# Nanobody substitutions against a DUF4272 protein

The target is a DUF4272 domain-containing protein from Pseudomonadota, possibly one domain of a longer chain. The site combines a helical face, bearing aromatic and charged side chains, with neighbouring loops.

Target sequence: MEEIEEDIKIRTSKEVAERVLGLIASVGKVHFPEENIKWIKNNNIEQYLSTLESEFINTPRPDHQDLVNFSWRVEALVSLLWCLKGLDEMPAFDEQFDIWENELVIKAVSNTNEFLNCAELRDSEAIDNMESFLYHQHWRVRDRDLGFNNDRPGEDDPDINELDSGIVYERRYGMSWVSGFGESWDDVPTDT

Starting nanobody: QVQLVESGGGLVQAGGSLRLSCAASGATFSLKVMTWFRQAPGKEREFVAAVTRNGLYTTYLPSVKGRFTISRDNAKNTVYLQMSSLKPEDTAVYYCGGARGRPGRLPEDYDYWGQGTQVTVSS

All structures and binding effects here are model predictions, not experimental findings. Numbering is sequential along each chain, with no antibody scheme. Substitutions are always in the nanobody, and each design is made from and compared with the incumbent, the best design so far.

## p.Thr28Lys and p.Gly101Arg

Following p.Thr28Lys and p.Gly101Arg, the target is predicted to be bound far worse than by the starting nanobody. Thr28 in CDR1 has no stable contact, while the backbone of Gly101 in CDR3 hydrogen-bonds to target Arg172. The variant cannot be placed reliably, leaving the cause open.

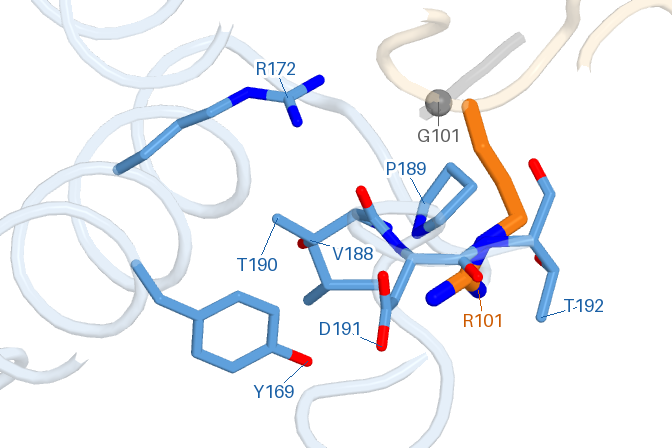
p.Gly101Arg overlaid on the earlier pose near target Arg172 and Pro189, with the old side chain gray, the new orange and target residues blue. These views use one predicted model apiece and draw its polar contacts as dashes; the text goes by what most predictions agree on, which may be fewer bonds.

## p.Lys32Leu and p.Arg102Lys

Following p.Lys32Leu and p.Arg102Lys, predicted binding is enhanced, and this design becomes the incumbent. Lys32 in CDR1 forms a salt bridge with target Glu131 but lies near the similarly charged Arg172. Leucine makes no lasting contact, while its neighbour Leu31 gains packing against target Ile8 and Phe181. In CDR3, Lys102 stays against target Arg142 and Asp191, losing a backbone bond to Thr192. The new hydrophobic packing may outweigh the losses.

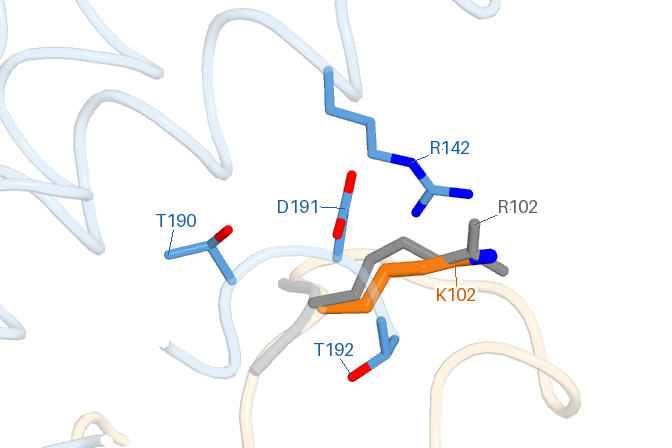
p.Arg102Lys beside target Arg142, Asp191 and Thr192.

## p.Leu56Pro and p.Thr59Tyr

With p.Leu56Pro and p.Thr59Tyr, the nanobody is expected to bind far less strongly. In the incumbent's CDR2, Leu56 rests on target Asn129 and Thr59 on Trp139. No dependable pose emerges; proline may distort the loop, or tyrosine may fit poorly against the tryptophan.

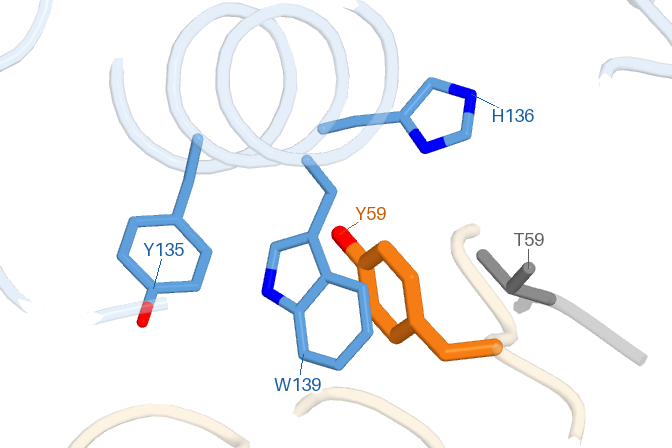
p.Thr59Tyr near target Tyr135, His136 and Trp139.

## p.Tyr57His and p.Gly104Val

p.Tyr57His with p.Gly104Val: a much worse predicted binder. Tyr57 in CDR2 lies against target Ser132, Phe133 and His136, and Gly104 in CDR3 grazes Trp139 and Arg142. The variant's placement is uncertain. Histidine offers a smaller, more polar ring, and valine adds bulk where there may be little room.

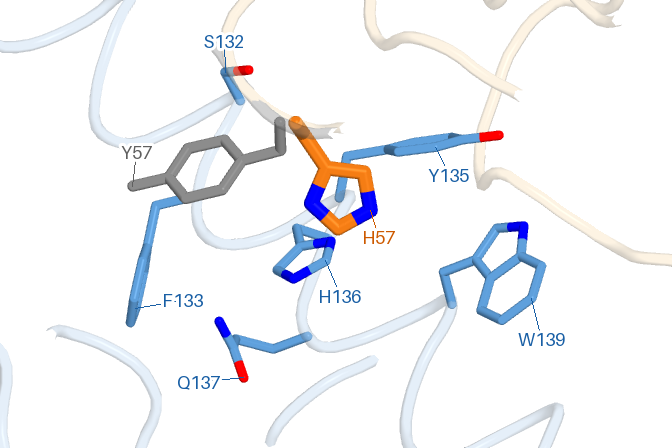
p.Tyr57His overlaid on the earlier pose near target Ser132, Phe133 and His136.

## p.Leu31Glu, p.Arg53Lys, p.Thr59Ile and p.Gly101Arg

Together, p.Leu31Glu, p.Arg53Lys, p.Thr59Ile and p.Gly101Arg render the nanobody far less sticky toward the target in the model. No trustworthy complex results. Glutamate puts charge where Leu31 meets hydrophobic target Ile8 and Phe181, a plausible cost. However, Arg53's salt bridge to target Glu131, Thr59's contact with Trp139 and Gly101's bond to Arg172 are also at stake.

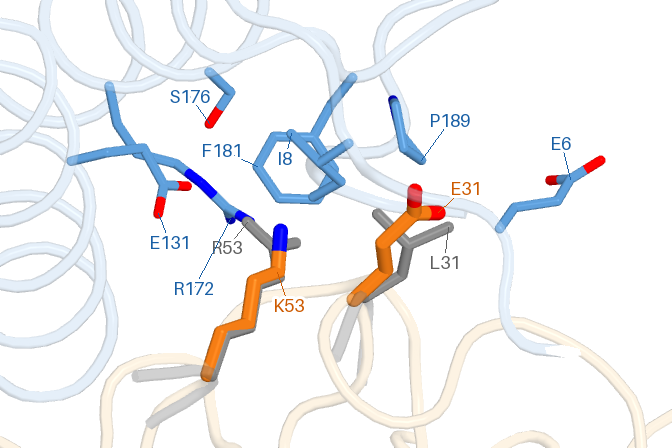
p.Arg53Lys and p.Leu31Glu overlaid on the earlier pose near target Ile8, Glu131 and Phe181.

## p.Tyr57Phe and p.Lys102Gln

Following p.Tyr57Phe and p.Lys102Gln, the target is expected to be bound worse than by the incumbent. Phe57 keeps tyrosine's packing partners. Gln102 removes a positive charge beside target Arg142 and adds hydrogen bonds to Tyr135 and Thr192, while binder Thr52 loses its packing on Tyr135. These mostly favorable-looking changes do not explain the decline.

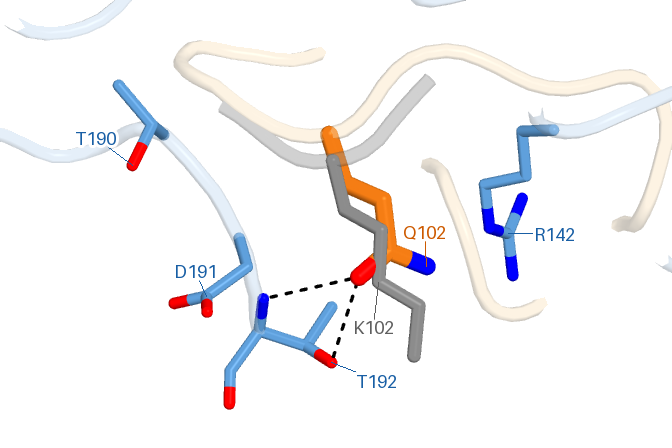
p.Lys102Gln beside target Arg142, Asp191 and Thr192.

## p.Tyr57Asn, p.Gly101Ala and p.Gly104Leu

Following p.Tyr57Asn, p.Gly101Ala and p.Gly104Leu, computed binding is greatly reduced. The model settles on no clear pose. Asparagine removes the ring lying against target Phe133 and His136, and replacing both glycines may restrict the shapes CDR3 can adopt.

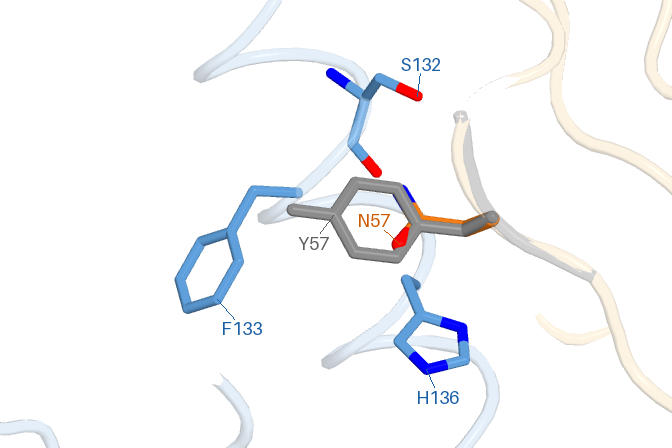
p.Tyr57Asn overlaid on the earlier pose near target Ser132, Phe133 and His136.

## p.Asn54Leu and p.Lys102Ser

If given p.Asn54Leu and p.Lys102Ser, the nanobody is predicted to bind much less strongly. Asn54 in CDR2 hydrogen-bonds to target Asp128, Asn129 and Ser132, which a leucine side chain cannot do. Serine lacks lysine's reach toward target Asp191. Either could matter, but there is no reliable pose to inspect.

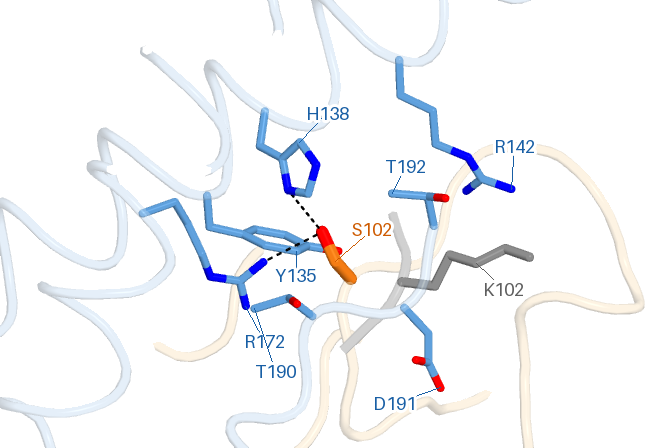
p.Lys102Ser near target Arg142, Asp191 and Thr192.

## p.Ser30Arg, p.Val33Glu, p.Tyr57Phe and p.Arg100Val

p.Ser30Arg, p.Val33Glu, p.Tyr57Phe and p.Arg100Val: a better predicted binder, and the new incumbent. In CDR1, position 30 remains peripheral, while Glu33 keeps valine's packing on target Tyr135 and adds a hydrogen bond to it. Phe57 preserves the ring contacts. In CDR3, Arg100 only skims target Arg172 and Pro189, whereas Val100 packs against Ile4 and Pro189. A nonpolar residue may suit that patch, though no substitution can be credited alone.

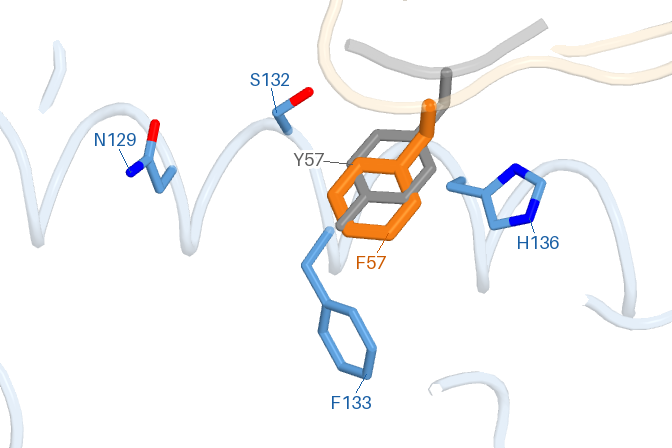
p.Tyr57Phe against target Ser132, Phe133 and His136.

## p.Leu31Tyr, p.Phe57Leu, p.Gly104Phe and p.Asp109Ile

In the model, p.Leu31Tyr, p.Phe57Leu, p.Gly104Phe and p.Asp109Ile make the nanobody much less sticky toward the target. Its position is unresolved. Isoleucine cannot keep the salt bridge from Asp109 in CDR3 to target Arg142, and position 57 loses its ring. Bulky rings also replace Leu31, against target Ile8, and Gly104, whose backbone bonds to Trp139.

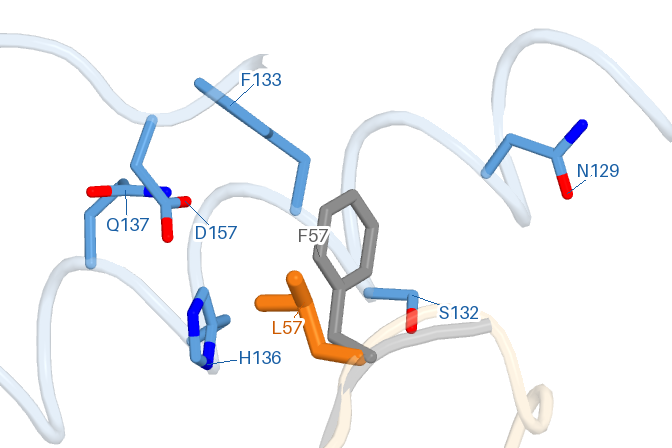
p.Phe57Leu overlaid on the earlier pose near target Ser132, Phe133 and His136.

## p.Arg53Asn and p.Gly101Arg

Following p.Arg53Asn and p.Gly101Arg, the target is predicted to be bound far worse than by the incumbent. Asn53 in CDR2 gives up arginine's salt bridge to target Glu131 and its packing on Tyr135 and Phe181. Arg101 takes over those partners and keeps the backbone bond to Arg172. Yet binder Glu33, Thr52 and Asn54 lose hydrogen bonds to target Tyr135, Ser132 and Asp128 respectively, suggesting that an arginine supplied from CDR3 does not preserve the surrounding fit.

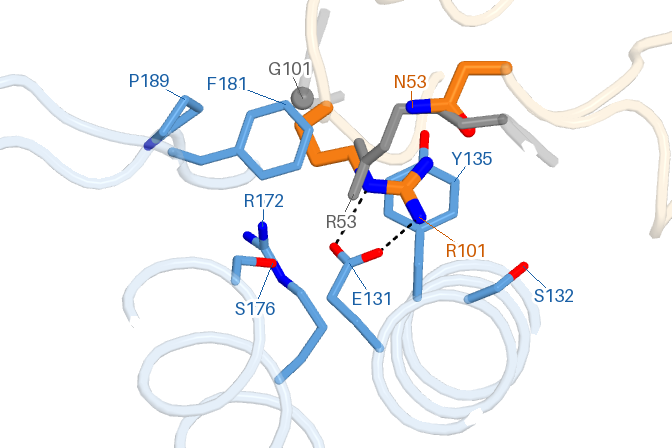
p.Gly101Arg and p.Arg53Asn near target Glu131, Tyr135, Arg172 and Phe181.

## p.Leu31Asn, p.Leu56Glu and p.Asp109Ala

Following p.Leu31Asn, p.Leu56Glu and p.Asp109Ala, modelled binding is sharply reduced. Asn31 still touches target Ile8, but Glu56 leaves Asn129 and only brushes His136. Ala109 forfeits the salt bridge to target Arg142, and Gly104 loses its bond to Trp139. The cost may be spread across several loops.

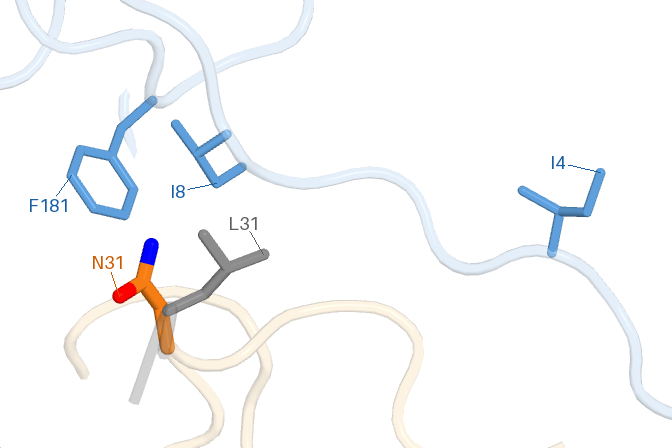
p.Leu31Asn near target Ile4, Ile8 and Phe181.

## p.Arg30Ser, p.Thr52Val and p.Phe57Tyr

With p.Arg30Ser, p.Thr52Val and p.Phe57Tyr, the nanobody is expected to bind more strongly, and this design becomes the incumbent. Positions 30 and 57 regain their starting residues with little change in contacts. In CDR2, Val52 trades threonine's hydrogen bond to target Ser132 for packing on Tyr135. Binder Arg53 regains a salt bridge to target Asp128 and moves clear of Arg172, while Val100 meets Phe181. These gains may offset Glu33 losing its hydrogen bond and approaching the negative target Glu131.

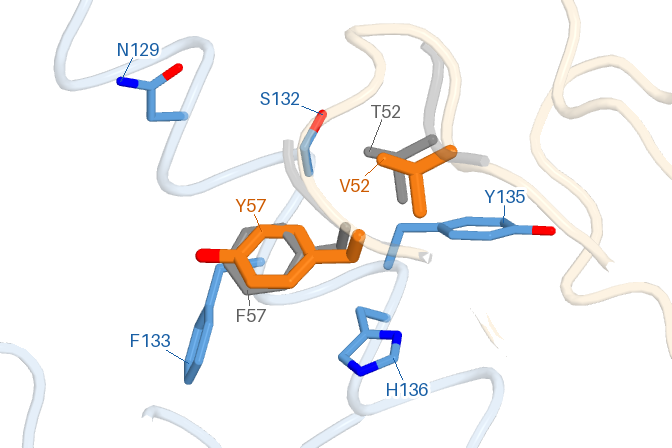
p.Phe57Tyr and p.Thr52Val near target Ser132, Phe133, Tyr135 and His136.

## p.Leu31Val, p.Gly101Trp, p.Lys102His and p.Pro103Leu

p.Leu31Val, p.Gly101Trp, p.Lys102His and p.Pro103Leu: a far worse predicted binder. The replaced CDR3 stretch makes backbone hydrogen bonds to target Arg172, Tyr135 and Arg142, with Pro103 nestled against His138. Changing its glycine and proline could reshape it, and Val31 offers less reach toward target Ile8 and Phe181. With no convincing pose, these remain guesses.

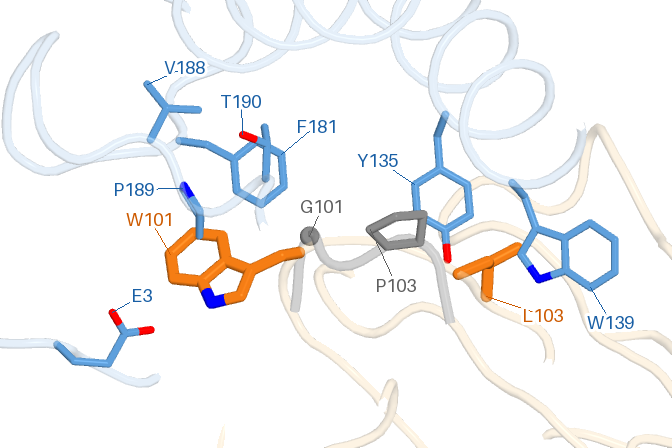
p.Gly101Trp and p.Pro103Leu overlaid on the earlier pose near target Tyr135, Trp139, Phe181 and Pro189.

## p.Thr28Ala, p.Gly101Glu and p.Asp109Glu

p.Thr28Ala, p.Gly101Glu and p.Asp109Glu leave the modelled nanobody far less sticky toward the target. Ala28 loses threonine's packing on target Asp7, while Glu109 keeps the Arg142 salt bridge. Glu101 touches target Pro189 but loses the backbone bond to Arg172. Binder Pro103 and Gly104 also lose backbone bonds, to target Arg142 and Tyr135, which suggests a displaced CDR3.

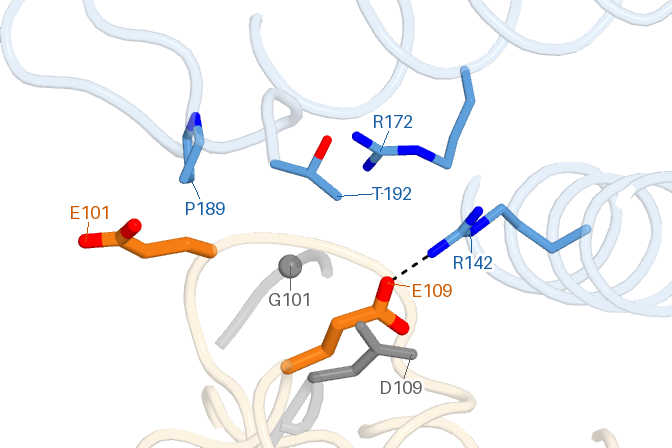
p.Gly101Glu and p.Asp109Glu near target Arg142, Arg172 and Pro189.

## The resulting nanobody

The best design carries p.Lys32Leu, p.Val33Glu, p.Thr52Val, p.Arg100Val and p.Arg102Lys. It is predicted to bind far better than the starting nanobody, with a confidently modelled interface.

Final sequence: QVQLVESGGGLVQAGGSLRLSCAASGATFSLLEMTWFRQAPGKEREFVAAVVRNGLYTTYLPSVKGRFTISRDNAKNTVYLQMSSLKPEDTAVYYCGGAVGKPGRLPEDYDYWGQGTQVTVSS

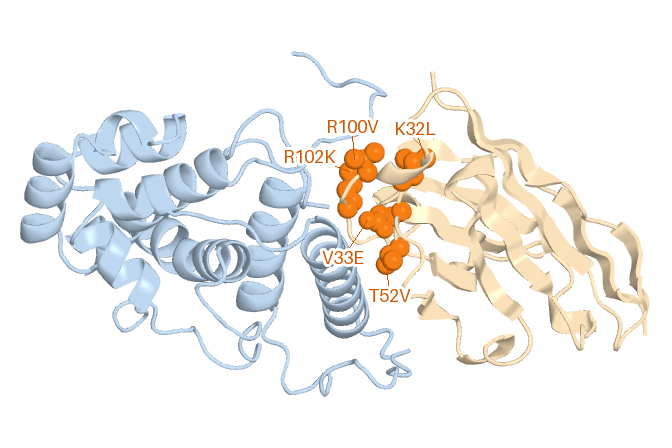
The final complex, with the target pale blue, the nanobody pale orange and side chains that differ from the start as orange spheres.

## What this target wants

Because substitutions come in groups, individual preferences are inferred. In CDR2, the predictions favor Arg53 against target Asp128 and Glu131, hydrogen-bonding Asn54 beside Ser132, and tyrosine or phenylalanine at 57 against Phe133 and His136. They favor nonpolar Leu31 and Val100 around target Phe181, Val52 on Tyr135, and keeping Leu56 on Asn129 and Phe47 and Thr59 on Trp139.

In CDR3, they favor Gly101, Lys102, Pro103 and Gly104, whose backbone bonds to the target. Arg105 and Asp109 supply charges complementary to target Asp143 and Arg142, and Leu106 covers Leu146 and Phe148.

The changes to avoid are replacing either of those glycines, substituting Leu31, losing the six-membered ring at 57, and removing the charge at 53 or 109. Every design with one of these changes has much weaker predicted binding.